Student: The target is a peptidoglycan binding-like domain-containing protein.

Target sequence: MFSRPVFKRAALLTSSAAVALVGLAGTATAATSAPYLAYGSQGDGVRCVQAAVNWSHVAPTRLEEDGIWGDRTQSGVVTFQTAKLGGAQADGVVGPDTGDKMLAVLGQNPAMYEFCYDVLPSHY

Starting nanobody sequence: EVQLVESGGGLVQPGRSLTLSCAASGFSVDDYVIGWYRQAPGKQRELVAAIFGDKPRYADSVKGRFTISRDNAKNSIYLQMNSLRPEDTALYYCAAANFEEVKTYWGQGTQVTVSS

Tutor: Every structure and outcome here is computed, with no experiment to confirm it.

Student: What happens with the binder substitutions Phe99 to Tyr, Glu100 to Thr and Glu101 to Lys, all in CDR3?

Tutor: Phe99 nestles against the target's Arg47, Cys48, Ala51, Glu65 and Met112, Glu100 makes backbone hydrogen bonds with target Arg62 and Glu65, and Glu101 hardly participates. The variant scores far below the starting design, which remains the baseline. No reliable binding pose emerges, and the three effects cannot be separated.

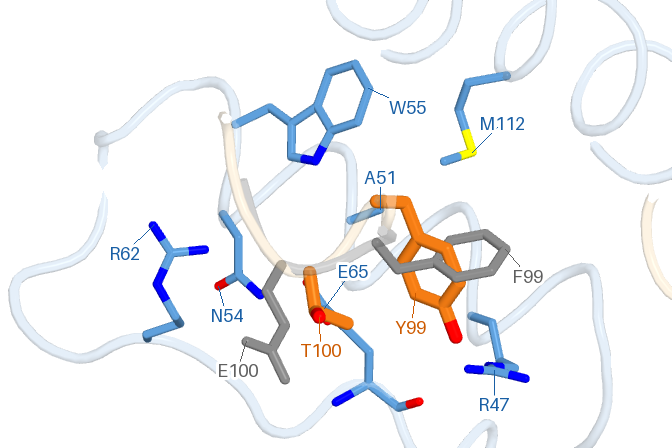
Phe99 to Tyr and Glu100 to Thr overlaid on the baseline pose near target Arg47, Arg62 and Glu65, with old side chains gray, new ones orange and target residues blue. In every panel, a dashed line is a polar contact in that particular model; only those that persist from model to model count as bonds in the text.

Student: What about Thr104 to Ala, further along CDR3?

Tutor: Thr104 hydrogen-bonds to the target's Asn109. The substitution is predicted to be harmful, leaving the pose uncertain. Alanine has no hydroxyl, so losing that polar contact is a plausible cause.

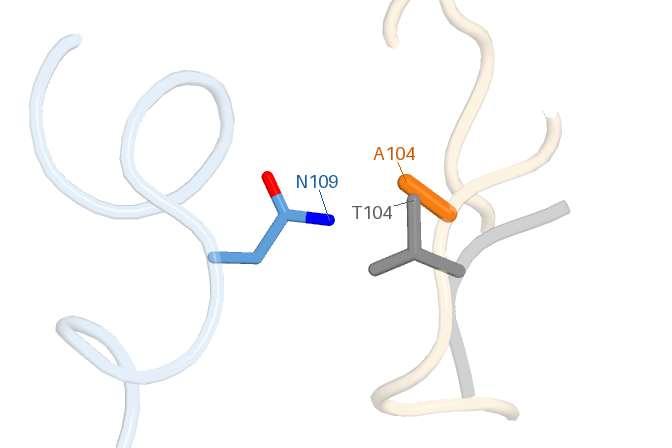
Thr104 to Ala beside target Asn109.

Student: And Val33 to Trp, Phe52 to Asn and Thr104 to Ser together?

Tutor: Val33 in CDR1 touches target Ala111 and Met112, Phe52 in CDR2 meets target Phe115, and Thr104 bonds to target Asn109. The modelled interface deteriorates sharply, with no dependable pose. Tryptophan may crowd the site and asparagine may sacrifice nonpolar contact, but neither is tested alone.

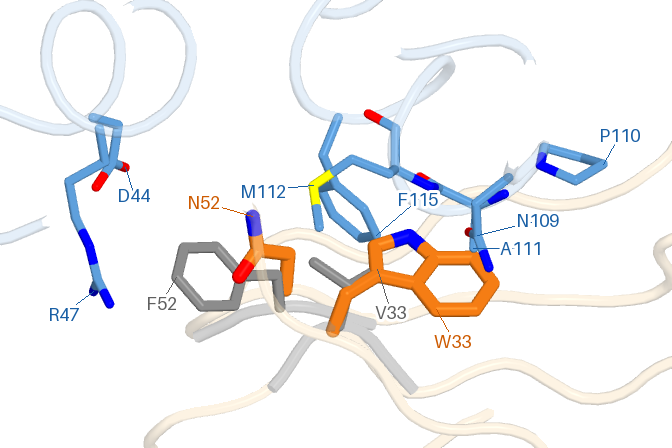
Val33 to Trp and Phe52 to Asn overlaid on the baseline pose near target Ala111, Met112 and Phe115.

Student: Suppose Phe99 to Tyr and Glu101 to Lys come with Val102 to Ala?

Tutor: Phe99 is well surrounded and Glu101 peripheral, while Val102 rests on the target's Trp55 and Gln108. This variant is inferior by the score and cannot be placed with confidence. Alanine would cover less of that tryptophan, though any of the three could be responsible.

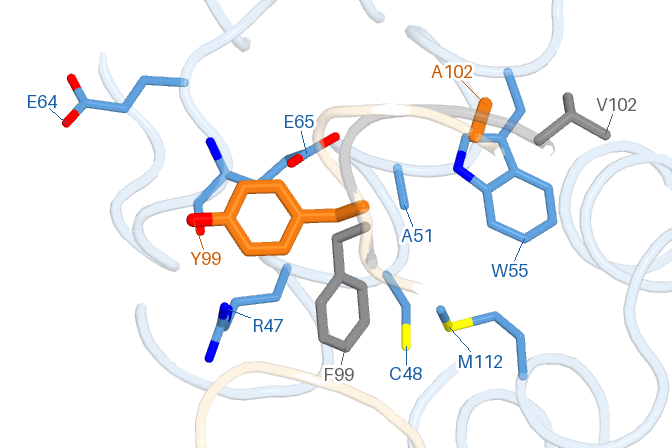
Phe99 to Tyr and Val102 to Ala overlaid on the baseline pose near target Ala51, Trp55 and Met112.

Student: How does Thr104 to Gln fare?

Tutor: The threonine's hydrogen bond to target Asn109 is again at stake. The modelled interface improves, and this variant becomes the baseline. Gln104 lies against that asparagine, which gains a backbone hydrogen bond with binder Val102. The longer polar side chain may help CDR3 settle against this target loop.

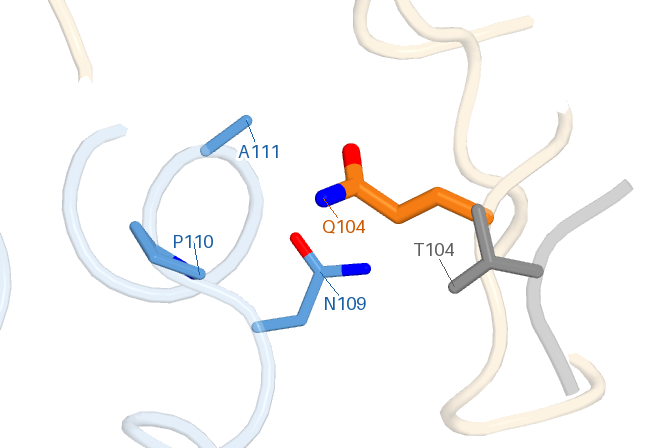
Thr104 to Gln with target Asn109, Pro110 and Ala111.

Student: What does Phe52 to Glu do?

Tutor: It removes the ring that meets target Phe115, and is predicted to destabilize the complex greatly. No trustworthy pose remains, probably because a carboxylate is a poor partner for an aromatic surface.

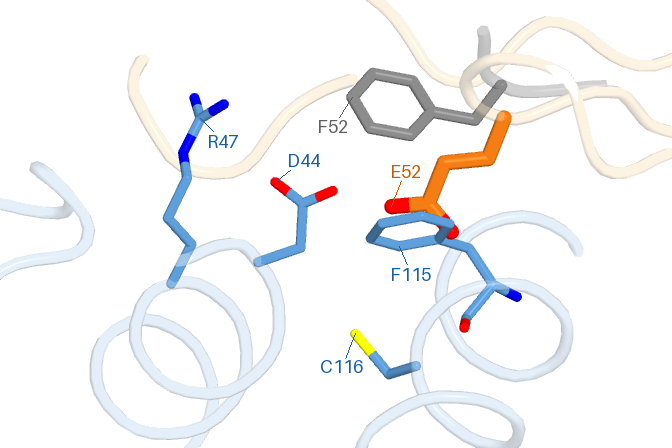
Phe52 to Glu overlaid on the baseline pose near target Asp44, Arg47 and Phe115.

Student: And Phe52 to Asp?

Tutor: The same contact with target Phe115 is involved. This scores far below the baseline too, without a clear pose. Both acids fare badly, suggesting that chemistry matters more here than their length.

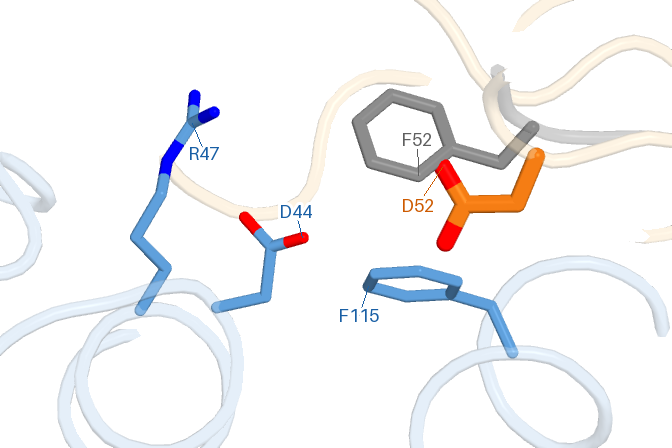
Phe52 to Asp overlaid on the baseline pose near target Asp44, Arg47 and Phe115.

Student: What about Arg57 to Glu, Ala59 to Trp and Glu100 to Met?

Tutor: In CDR2, Arg57 touches target Glu114 and forms a salt bridge with target Asp118, while Ala59 touches target Phe7. Glu100 meets the target's Arg62 and Glu65. The combination is predicted to be very harmful, and its placement is unresolved. Glu57 could be repelled by the two nearby target acids, although its share is unknown.

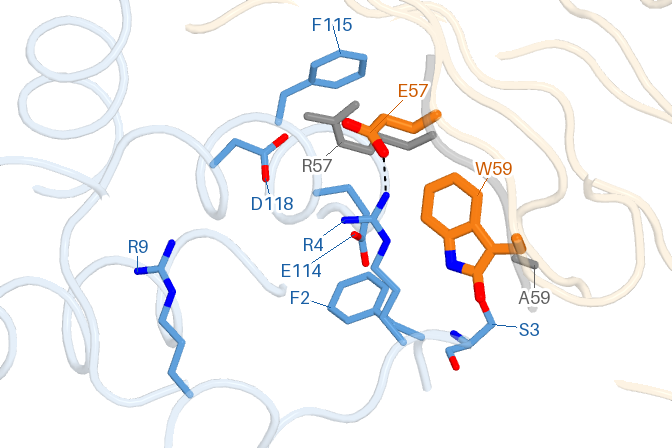
Arg57 to Glu and Ala59 to Trp with target Phe2, Glu114 and Asp118.

Student: How about Val33 to Ile, Glu100 to Asp and Glu101 to Leu?

Tutor: Val33 now touches target Ala111, Met112 and Phe115, Glu100 lies against target Glu65, and Glu101 grazes target Trp55 and Arg62. The variant scores below the baseline. Ile33 keeps the same partners, but Asp100 loses its packing against target Glu65 while staying near that like charge, and binder Phe99 loses a backbone hydrogen bond with target Trp55. A shifted CDR3 may be the cost.

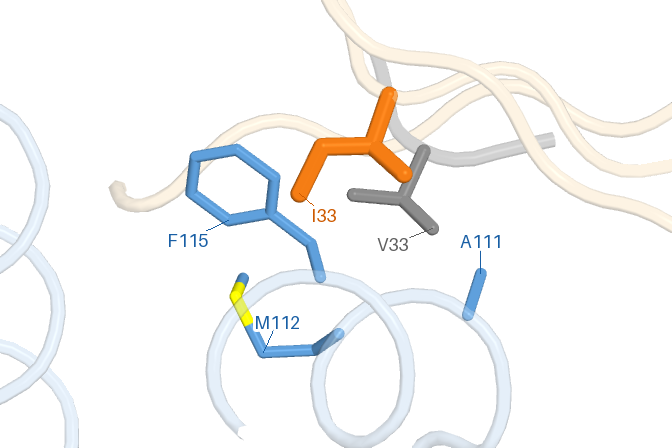
Val33 to Ile with target Ala111, Met112 and Phe115.

Student: And Glu101 to Asp alone?

Tutor: Glu101 only brushes the target's Trp55 and Arg62. The substitution is predicted to be harmless but no real gain, so it is not kept. Asp101 still skims the tryptophan, and binder Gln104 gains a hydrogen bond to target Asn109. Shortening such a peripheral acid probably matters little.

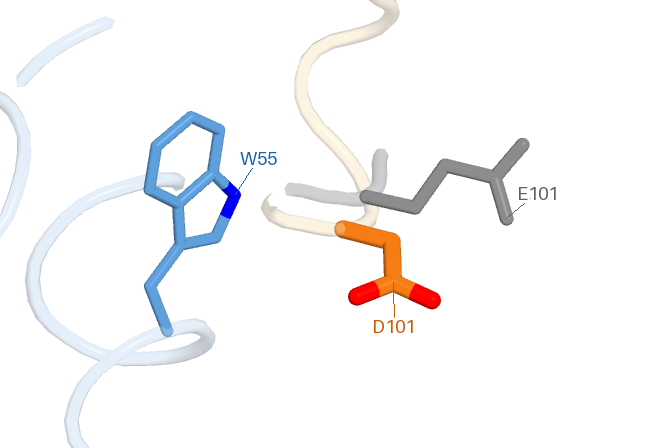
Glu101 to Asp beside target Trp55.

Student: What does Phe99 to Tyr do by itself?

Tutor: Phe99 sits among the target's Arg47, Cys48, Ala51, Glu65, Met112 and Phe115. Tyrosine is far inferior by the score and yields no convincing pose. Only a hydroxyl is added, so the pocket seems to lack either room or a polar partner for it.

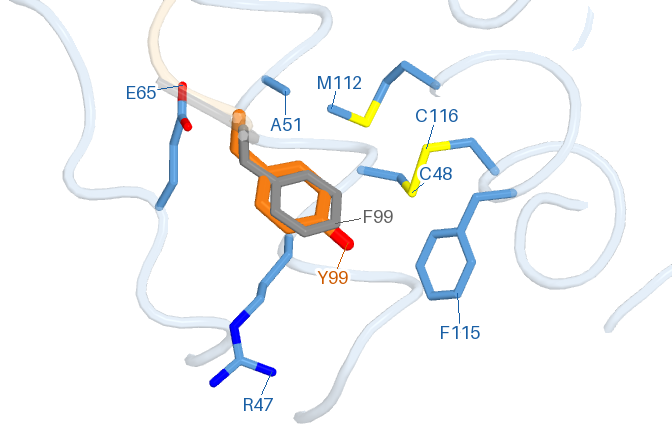
Phe99 to Tyr among target Arg47, Cys48, Ala51, Met112 and Phe115.

Student: What of Tyr58 to Met, Phe99 to Ile and Gln104 to Ile?

Tutor: Tyr58 in CDR2 scarcely reaches target Phe7, Phe99 fills its pocket, and Gln104 touches target Asn109. The modelled interface deteriorates severely, with no settled pose. Branched isoleucine may fill the pocket poorly, but the other substitutions confound that reading.

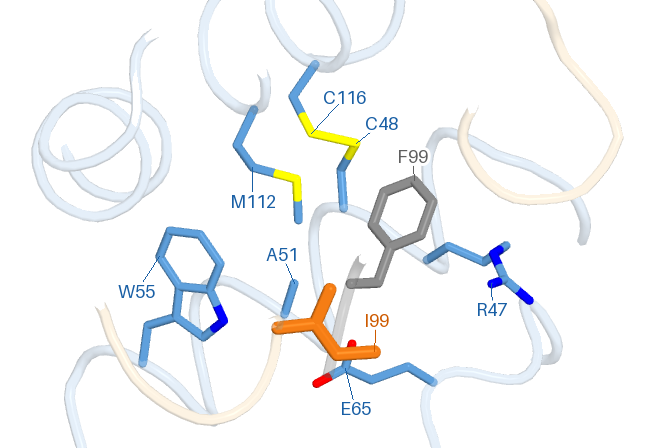
Phe99 to Ile among target Arg47, Ala51, Trp55 and Met112.

Student: And Val33 to Ala?

Tutor: Val33 covers the target's Ala111, Met112 and Phe115. Trimming it is predicted to destabilize the complex strongly. The pose becomes unreliable, perhaps because a methyl group cannot span this nonpolar stretch of helix.

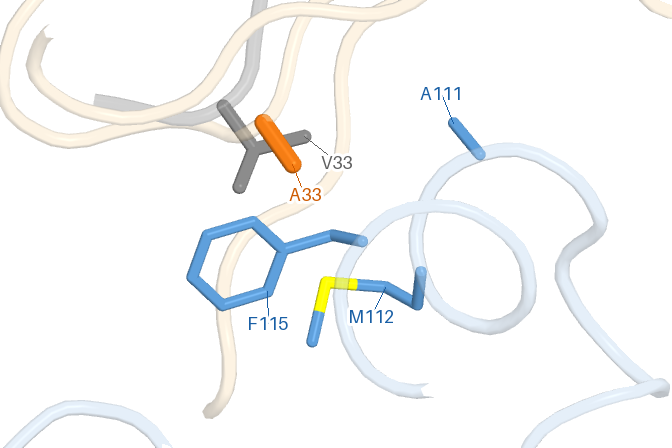
Val33 to Ala with target Ala111, Met112 and Phe115.

Student: What happens with Val33 to Leu, Arg57 to Val and Ala97 to Val?

Tutor: Val33 covers that same patch, Arg57 pairs with target Asp118, and Ala97 in CDR3 hardly reaches target Asn109 and Met112. The variant scores far above the baseline and replaces it. Leu33 keeps its partners, Val57 meets target Glu114 and Phe115, and Val97 meets target Trp55 and Asn109. Binder Lys55 takes over the salt bridge and touches target Phe115, and binder Phe52 reaches target Arg47, although binder Val102 and Gln104 lose their earlier contacts with target Asn109. Fuller nonpolar packing is a likely reason, but no single substitution can take the credit.

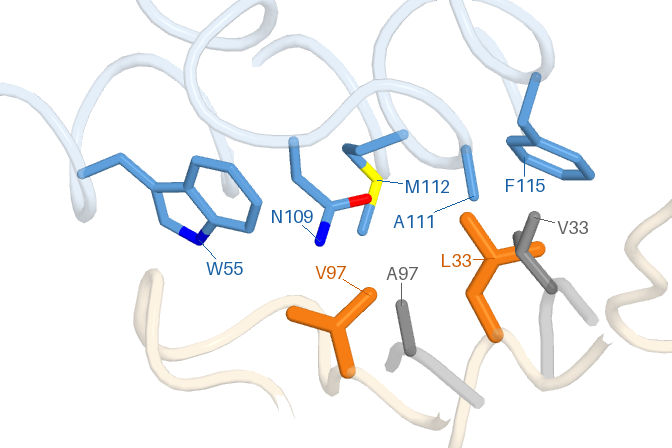
Val33 to Leu and Ala97 to Val with target Trp55, Asn109, Met112 and Phe115.

Student: From there, what about Val57 to Lys?

Tutor: Val57 lies against the target's Glu114 and Phe115. Lysine is predicted to be very harmful. It forms a salt bridge with target Asp118 and touches target Phe2, but both it and binder Lys55 lose target Phe115, and binder Tyr37 loses a hydrogen bond to the backbone of target Ala111. The new charge pair apparently cannot repay those losses.

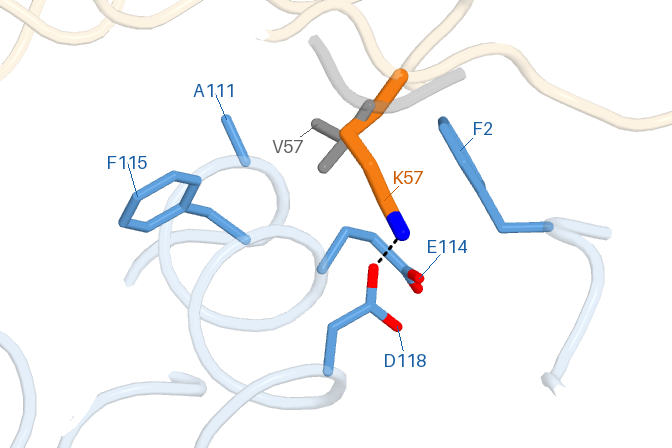
Val57 to Lys with target Phe2, Glu114, Phe115 and Asp118.

Student: And Phe99 to Lys?

Tutor: The ring still sits by the target's Arg47, Ala51, Glu65, Met112 and Phe115. This variant falls far below the baseline in score and has no credible pose. Burying a charge in a largely nonpolar pocket is probably costly.

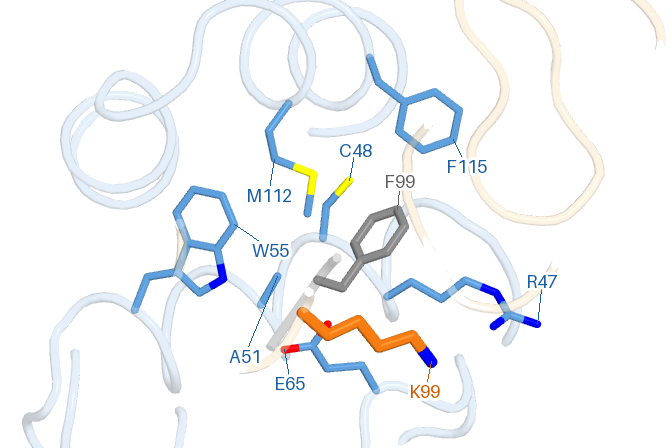
Phe99 to Lys among target Arg47, Ala51, Glu65, Met112 and Phe115.

Student: What about its neighbor, Asn98 to Met?

Tutor: Asn98 makes only glancing contact with target Trp55 and Met112. The modelled interface deteriorates greatly, leaving the placement in doubt. The contacts do not explain this; asparagine might support the shape of CDR3.

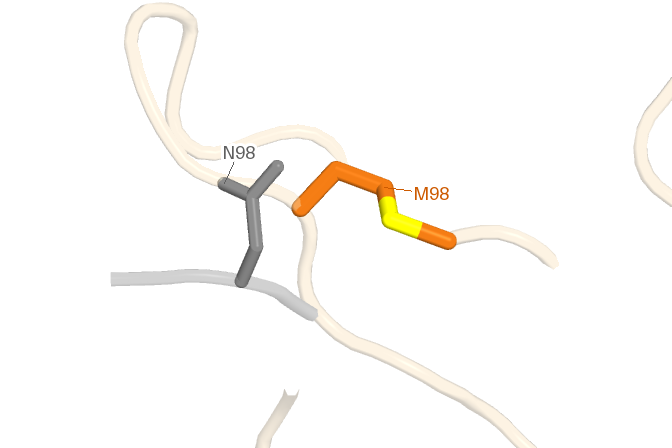
Asn98 to Met overlaid on the baseline pose, with no target residue near enough to draw.

Student: How do Val57 to Tyr, Val97 to Ile and Val102 to Asn fare?

Tutor: Val57 touches target Glu114 and Phe115, while Val97 and Val102 both touch target Trp55. The variant is much inferior by the score, with no firm pose. Crowding by the larger residues or the polarity of Asn102 could each contribute.

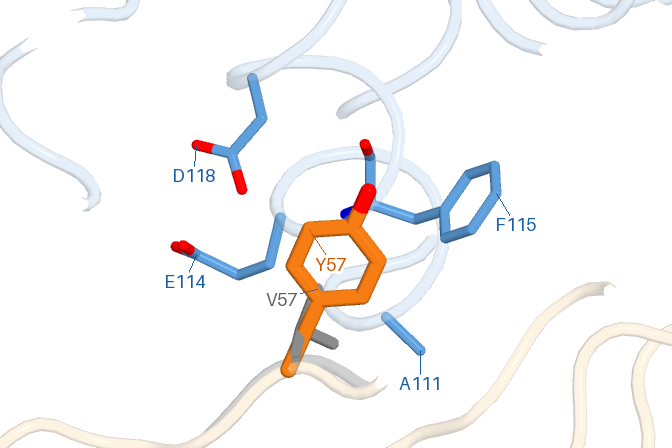
Val57 to Tyr overlaid on the baseline pose near target Glu114, Phe115 and Asp118.

Student: And Phe52 to Leu?

Tutor: Phe52 contacts the target's Arg47 and Phe115. Leucine is predicted to destabilize the complex greatly. It keeps both partners, and binder Glu100 even gains a backbone hydrogen bond with target Arg62, so the contacts leave the drop unexplained. A flat aromatic ring may fit better here.

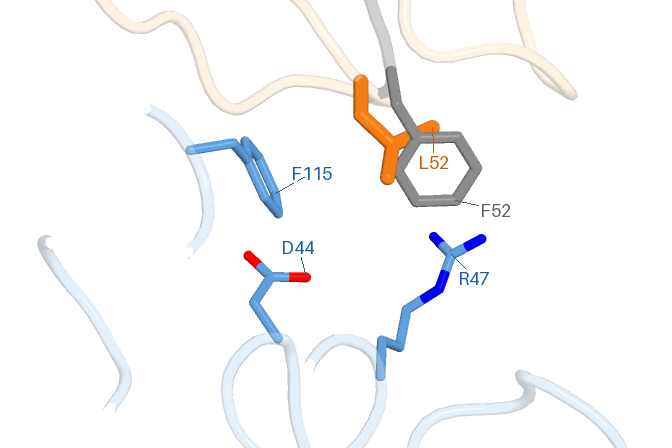
Phe52 to Leu with target Asp44, Arg47 and Phe115.

Student: Which design comes out best overall?

Tutor: The one carrying Val33 to Leu, Arg57 to Val, Ala97 to Val and Thr104 to Gln. It scores far above the start, and its interface is predicted with moderate confidence.

Final sequence: EVQLVESGGGLVQPGRSLTLSCAASGFSVDDYLIGWYRQAPGKQRELVAAIFGDKPVYADSVKGRFTISRDNAKNSIYLQMNSLRPEDTALYYCAAVNFEEVKQYWGQGTQVTVSS

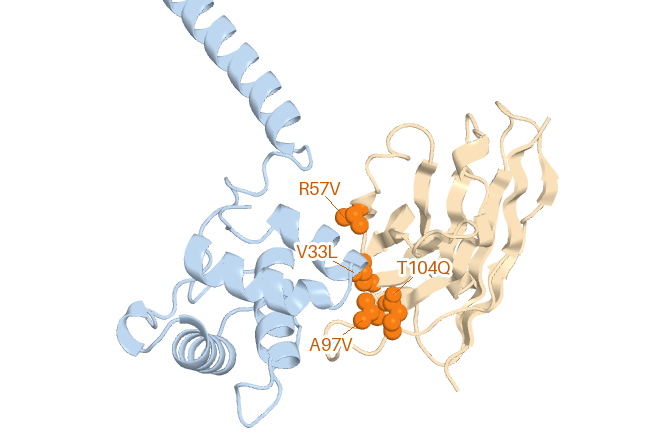
The final complex, with the target pale blue, the binder pale orange and side chains that differ from the start as orange spheres.

Student: So what does this target want from a binder?

Tutor: The predictions favor closely fitted nonpolar side chains against its helices. Binder Phe99 fills the pocket by target Ala51 and Met112, and binder Phe52 meets target Arg47 and Phe115; every replacement tried for either scores lower. The binder's Leu33, Val57 and Val97 are favored as a set, with Val97 and Val102 covering target Trp55. Its framework residues Tyr37 and Leu47 rest on target Pro110.

Around that core, the predictions favor binder Gln104 beside target Asn109, and retain salt bridges from binder Lys55 to target Asp118 and from binder Glu100 to target Arg62. Binder position 101 accepts either acid. They argue against a hydroxyl or positive charge at binder position 99, acids or leucine at 52, alanine at 33 or 104, lysine at 57 and methionine at 98.